# Minibinder variants against an anti-sigma factor antagonist

Target, an anti-sigma factor antagonist from Desulfovibrionaceae: MEISFNQIDEVTVVKINSQELNHVVSHDFQRQIAPLFDEKKFNIALDMSSVDFMDSMGIGTLITLRNKLMKEKGCIAMFNITDRVKKIIDIAALHKIFELYGTEEDAVEGLKQQMLA

Starting minibinder, 64 residues: PTPKEEYERLAALVFERVEEIEEKDPAKHLRMMREWQNVIMAIAEGKSDAELRRLNGKLARAIN

The predicted pose of the binder on its target:
Amino acid sequence: MEISFNQIDEVTVVKINSQELNHVVSHDFQRQIAPLFDEKKFNIALDMSSVDFMDSMGIGTLITLRNKLMKEKGCIAMFNITDRVKKIIDIAALHKIFELYGTEEDAVEGLKQQMLA
Amino acid sequence: PTPKEEYERLAALVFERVEEIEEKDPAKHLRMMREWQNVIMAIAEGKSDAELRRLNGKLARAIN
């Protein structure tokens, strides 16, 4: 799957260019994200605008990424979440452990505020 | 507890343990994630409380 990267100040914006985040693509996602850790880029904003479905494997992949970032004292947010994925997030209770924003600008600003706290 | 309240407790256990289980026991990881998916979809589809209790039981066993 295609993943796009854009650096905005201390925040790395990661766009997932897949309609589904599931078991088929989770390993490739992890493989493409891994270099950010070597580069010490631990503040990630996920652009979810292309994602229309997640299964439990995709959700687990995001939880694992979050846990790894927190071990490095980093943070993660999601933005541009589609209605269908928002329903999955609500059912899975991911809103309890992920910061959710409407836009890229809000996500980047929100992460900057978490870094100052 | 209601089936949704029990599910929220089970989901919290998954959050806590998914990384360790994936590393140490991939077969258990797959079973747990399959059962979690089943509960998520049952809630999304509006399945009965009896069906949710049954699926929660399967998820609880897969976590343990």
């Amino acid at each position: 799957m295609e993943i796009s990267f854009n650096q905005i100040d201390e925040v790395t914006v990661v766009k997932i260019n897949s309609q589904e985040l599931n078991h088929v693509v989770s390993h490739d996602f992890q493989r493409q994200i891994a270099p950010l850790f070597d580069e010490k880029k631990f503040n990630i904003a996920l652009d979810m605008s292309s994602v229309d479905f997640m299964d439990s494997m995709g959700i687990g992949t995001l939880i694992t990424l979050r846990n790894k970032l927190m071990k490095e004292k980093g943070c993660i947010a999601m933005f541009n979440i589609t209605d269908r994925v928002k329903k999955i997030i609500d059912i899975a209770a991911l809103h309890k452990i992920f910061e959710l924003y409407g836009t890229e600008e809000d996500a980047v600003e929100g992460l900057k505020q978490q870094m100052l706290a | 507890p209601t089936p949704k309240e029990e599910y929220e407790r089970l989901a919290a256990l998954v959050f806590e343990r998914v990384e360790e289980i994936e590393e140490k026991d991939p077969a258990k990881h797959l079973r747990m994630m399959r059962e979690w998916q089943n509960v998520i979809m049952a809630i999304a589809e509006g399945k009965s409380d009896a069906e949710l209790r049954r699926l929660n039981g399967k998820l609880a066993r897969a976590i343990n």

The site is mostly helical and centers on two stretches of the target, Asp55 to Asn67 and Asp90 to Ile97. Binder helix 1 initially contacts it through Tyr7, Phe15, Val18 and Glu19, and helix 2 through His29, Met33, Trp36, Gln37, Ile40 and Ile43.

All structures and binding outcomes here are computed, not measured. Each design is built on and compared with the current lead, which begins as the starting sequence.

## The helix 1 face and helix 2

A11W/H29F is expected to weaken binding greatly. Binder Ala11 only grazes target Ala92, whereas Trp11 lies against target Ala93 and Lys96, and binder Phe15 loses its own contact with that Ala93. Binder position 29 meets target Met57 with either ring. The bulky tryptophan may crowd Phe15, though neither substitution is tested alone.

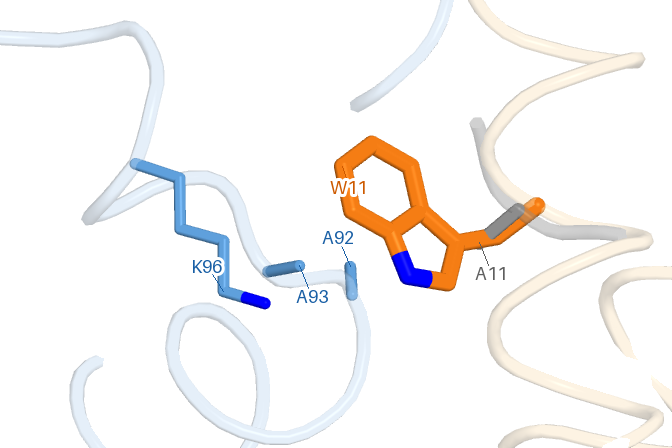
A11W beside target Ala92, Ala93 and Lys96, with the old side chain gray, the new one orange and target residues blue. Each close-up shows one of several predicted models, with close polar atoms joined by dashes; the discussion ignores those that don't recur across predictions.

The predicted effect of E8Y/A11Y/E19T on affinity is detrimental. Binder Thr19 trades a salt bridge with target Lys71 for hydrogen bonds to target Thr64 and Asn67, while position 8 stays peripheral. Tyr11 covers target Ala92 and Ala93, and Phe15 loses target Ala93 and Leu94, again suggesting that a large ring at 11 competes for space.

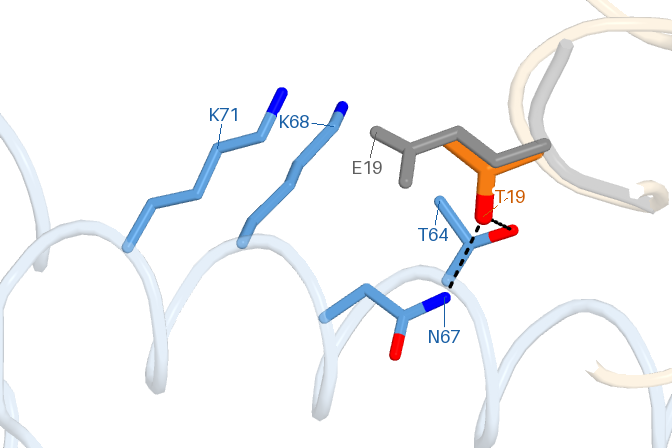
E19T with target Thr64, Asn67, Lys68 and Lys71.

When M41E is modeled, the complex is stabilized, and this design becomes the current lead. Neither methionine nor glutamate at this helix 2 position keeps a lasting contact with the target, so the contacts do not explain the gain.

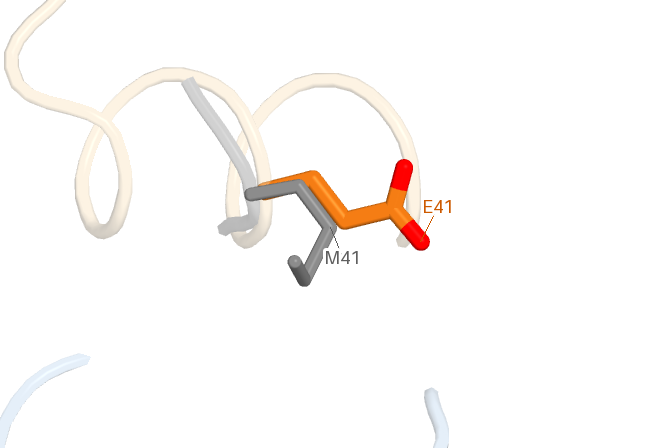
M41E, with no target residue near enough to draw.

## The hydrophobic patch and its polar neighbors

For the F15Y/Q37Y variant, predicted affinity declines sharply. The binder cannot be placed reliably, so only the old contacts offer clues. Its Phe15 sits in a hydrophobic patch of target Ile63, Ala93, Leu94 and Ile97, and Gln37 hydrogen-bonds to the backbone of target Ser56. Burying a hydroxyl at 15 or losing the amide at 37 could each be costly.

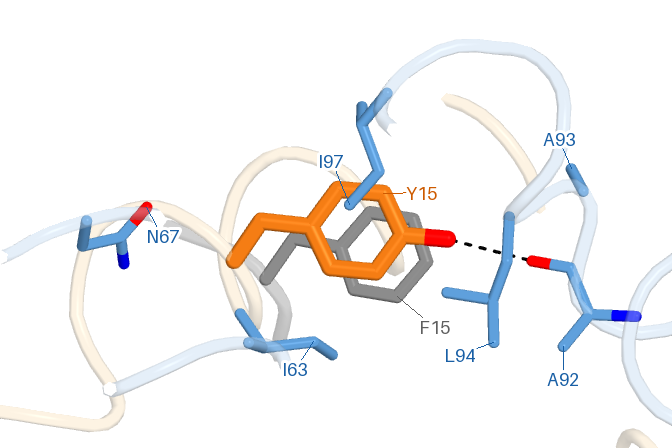
F15Y among target Ile63, Ala93, Leu94 and Ile97.

E19K/Q37E is expected to weaken binding substantially. Binder Glu19 pairs with target Lys71, whereas Lys19 brings a positive charge close to it while resting on target Thr64 and Lys68. Glu37 still hydrogen-bonds to target Ser56 but no longer lies against target Asp55. Charge repulsion is plausible at either position.

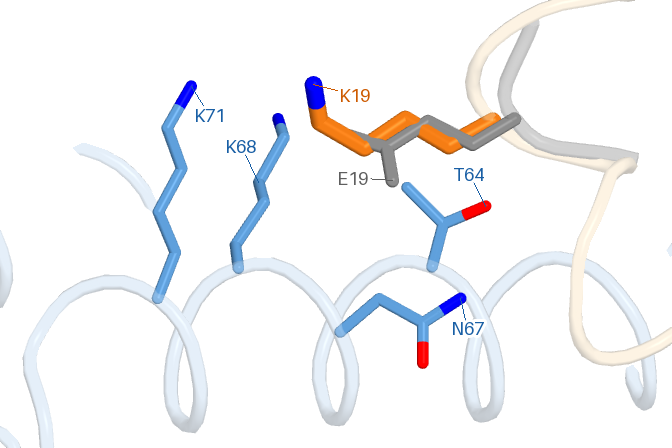
E19K near target Thr64, Asn67, Lys68 and Lys71.

No effect on affinity is expected from V18L/E22Q, and the pair is not kept. Binder Leu18 retains valine's contact with target Ile63 and also reaches target Gly60, while position 22 only skims the target before and after. There appears to be room for a slightly larger aliphatic side chain at 18.

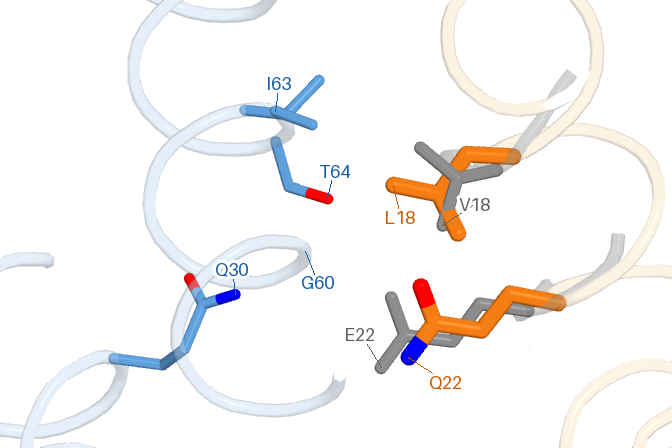
V18L and E22Q with target Gln30, Gly60, Ile63 and Thr64.

When E22Y/W36I/I43F is modeled, the complex is strongly destabilized. Binder Trp36 spans target Ser56 and Ile59, but the smaller Ile36 reaches only the serine. Phe43 stays on target Ile91, and Tyr22 finds no stable partner. Helix 1 contacts also rearrange, with Phe15 losing target Ala93 and Ile97. Removal of the broad indole ring is a plausible cause, though it is not isolated.

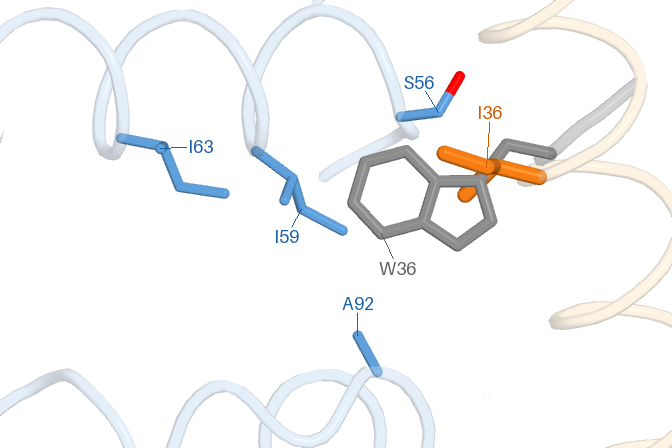
W36I with target Ser56, Ile59, Ile63 and Ala92.

For the F15L/E19A variant, predicted affinity improves, making it the current lead. Binder Leu15 keeps target Ala93 and Ile97 but gives up target Ile63 and Leu94. Ala19 forfeits the salt bridge and just brushes target Asn67. Meanwhile, Glu22 gains a hydrogen bond to target Thr64, and Trp36 reaches target Ala92. The helices may settle more favorably, but neither substitution can be credited alone.

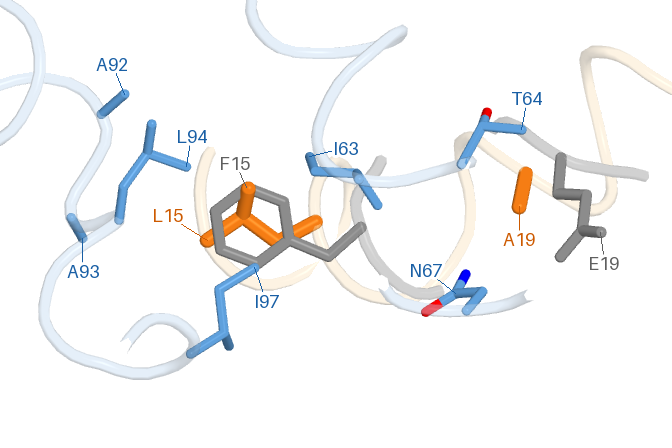
F15L and E19A with target Ile63, Thr64, Asn67, Ala93, Leu94 and Ile97.

## Around target Ile91 and Ala92

P1S/L15F/I40L is expected to improve binding, and it becomes the current lead, with E19A and M41E carried along. The restored binder Phe15 covers the whole hydrophobic patch, and its backbone hydrogen-bonds to target Asn67. Leu40 extends isoleucine's contact with target Ile91 to the adjacent Ala92. Binder Tyr7 moves from that isoleucine to the same alanine, and Glu8 forms a salt bridge with target Lys96. Position 1 makes no lasting contact either way. Fuller packing at 15 and 40 may underlie the gain, although their shares are unknown.

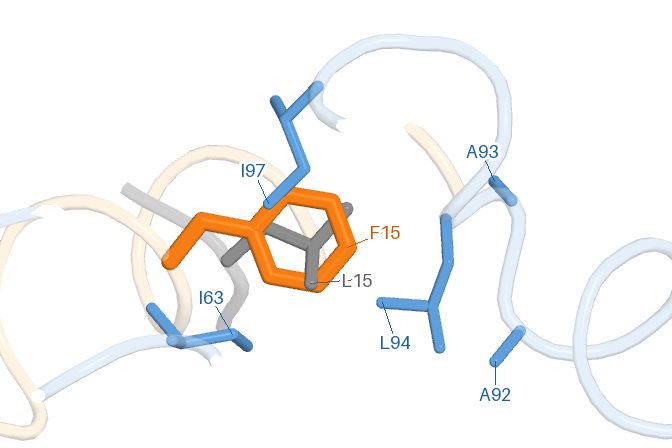
L15F among target Ile63, Ala92, Ala93, Leu94 and Ile97.

The predicted effect of F15D/E16D/L40E on affinity is severely detrimental, and no dependable bound arrangement emerges. In the current lead, binder Glu16 hardly reaches target Asn67, but Phe15 and Leu40 both cover nonpolar surface. Carboxylates there would probably have to shed water with no compensating charge.

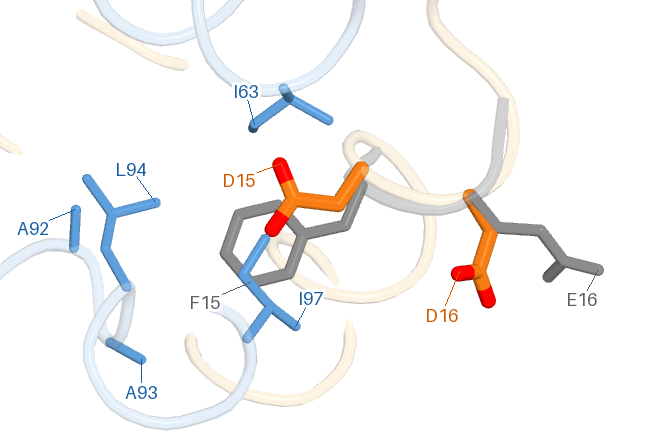
F15D and E16D overlaid on the earlier design's pose, with target Ile63, Ala92, Ala93, Leu94 and Ile97.

When E16F/L40Y is modeled, the complex is greatly destabilized. Binder Phe16 remains as marginal as the glutamate. Tyr40 leaves target Ile91, lies against target Ile59 and Ala92, and hydrogen-bonds to the backbone of target Ser56. These new contacts do not readily explain the loss; tyrosine may be too long here, or an exposed Phe16 may be unfavorable.

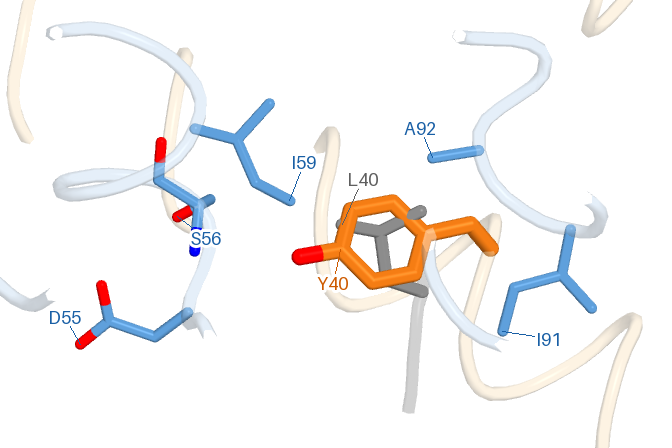
L40Y with target Asp55, Ser56, Ile59, Ile91 and Ala92.

## Along the target helix from Ser56 to Asn67

For the V18I/K24R variant, predicted affinity holds steady, and the current lead stays. Binder Ile18 touches target Gly60 as well as Ile63, while binder Ala19 loses the contact it has in the current lead with target Thr64. Position 24 engages the target with neither side chain.

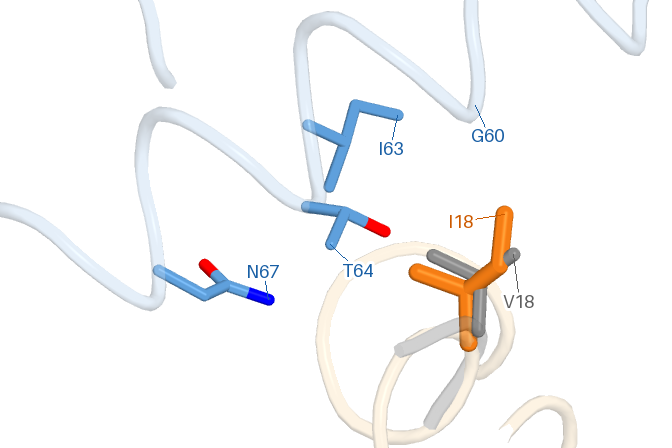
V18I with target Gly60, Ile63, Thr64 and Asn67.

K4F/F15Q/A19M is expected to weaken binding greatly. Binder Gln15 keeps target Ile63 and Ile97 and hydrogen-bonds to the backbone of target Ala92, but leaves target Ala93 and Leu94. Met19 stretches from target Thr64 to Lys71, and binder Phe4 loses the lysine's faint contacts. A polar amide in the hydrophobic patch is a likely liability, though the other substitutions may contribute.

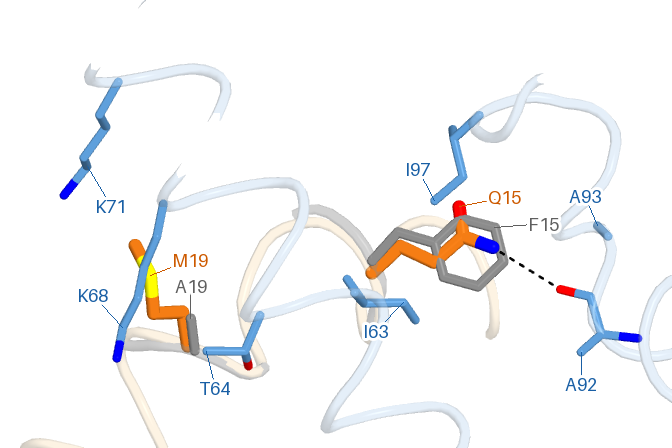
F15Q and A19M with target Ile63, Thr64, Lys68, Lys71, Ala92 and Ile97.

The predicted effect of K4R/H29R/L40S on affinity is strongly detrimental, and the binder's placement becomes uncertain. In the current lead, its Lys4 is peripheral, His29 rests on target Met57, and Leu40 covers target Ile91 and Ala92. A small polar serine probably cannot replace that leucine, and a charged arginine may suit the methionine poorly.

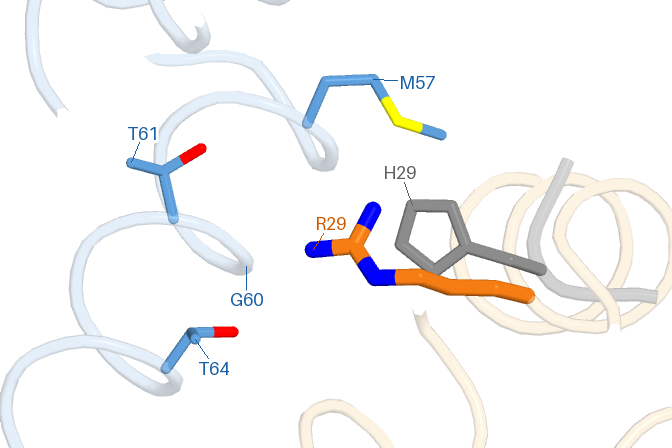
H29R near target Met57, Gly60, Thr61 and Thr64.

When W36N/Q37H is modeled, the complex is heavily destabilized. Binder Asn36 hydrogen-bonds to target Ser56 but lacks the tryptophan's packing against target Ile59, and His37 loses the glutamine's bond to the target backbone. The binder shifts, separating its Tyr7 from target Ala92 and its Glu8 from target Lys96. This suggests that Trp36 and Gln37, as a pair, help position both helices.

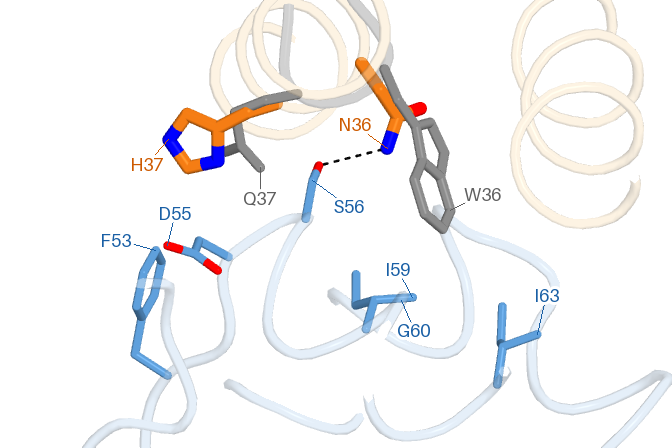
W36N and Q37H with target Phe53, Asp55, Ser56 and Ile59.

For the V14I/V18I variant, computed affinity is essentially unchanged, so neither substitution is kept. Binder position 14 has no persistent target contact with either residue. Ile18 again adds target Gly60 to its contact with target Ile63, without evident benefit.

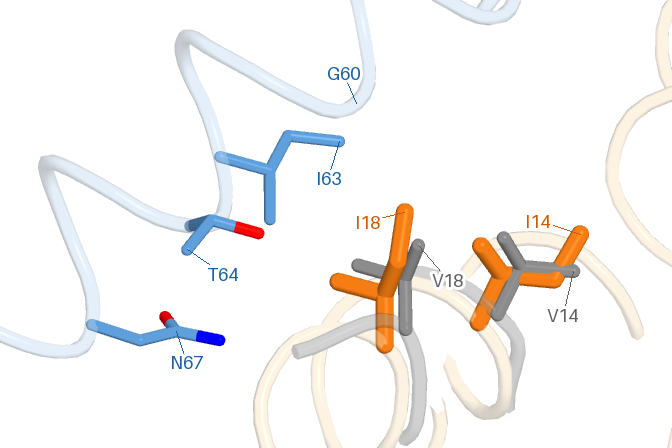
V14I and V18I with target Gly60, Ile63, Thr64 and Asn67.

## The whole interface

The best design overall carries P1S/E19A/I40L/M41E and is predicted to bind far better than the start, with a confidently modeled interface.

Its sequence: STPKEEYERLAALVFERVAEIEEKDPAKHLRMMREWQNVLEAIAEGKSDAELRRLNGKLARAIN

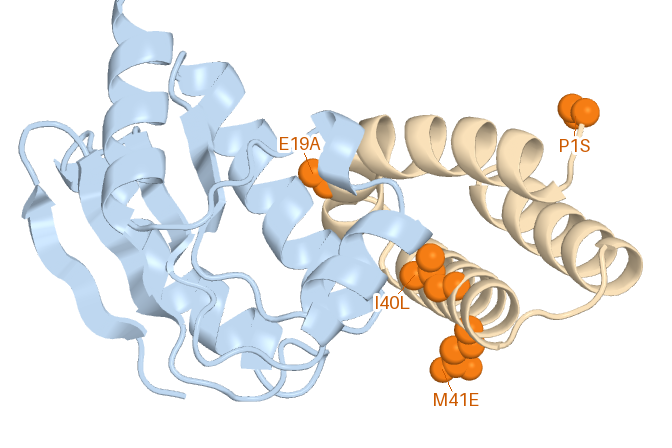
The final complex, with the target pale blue, the binder pale orange and side chains that differ from the start as orange spheres.

## What the target wants from a binder

The predictions favor a nonpolar center: binder Phe15 on target Ile63, Ala93, Leu94 and Ile97; binder Trp36 across target Ser56 and Ile59; and binder Leu40 and Ile43 around target Ile91. Leucine is also tolerated at 15, and valine, leucine or isoleucine serves at 18.

Around this center, the favored binder hydrogen-bonds to the target backbone through Tyr7 and Gln37, pairs Glu8 with target Lys96, and sets His29 and Met33 against target Met57. Alanine suffices at 19, so the salt bridge to target Lys71 appears dispensable. Glutamate is preferred to methionine at 41.

The predictions disfavor designs with polar or charged side chains at 15 or 40, tyrosine included, large rings at 11, smaller residues at 36, or lysine at 19. These cautions come from combined substitutions, so they are firmest at 15 and 40, where the most designs agree.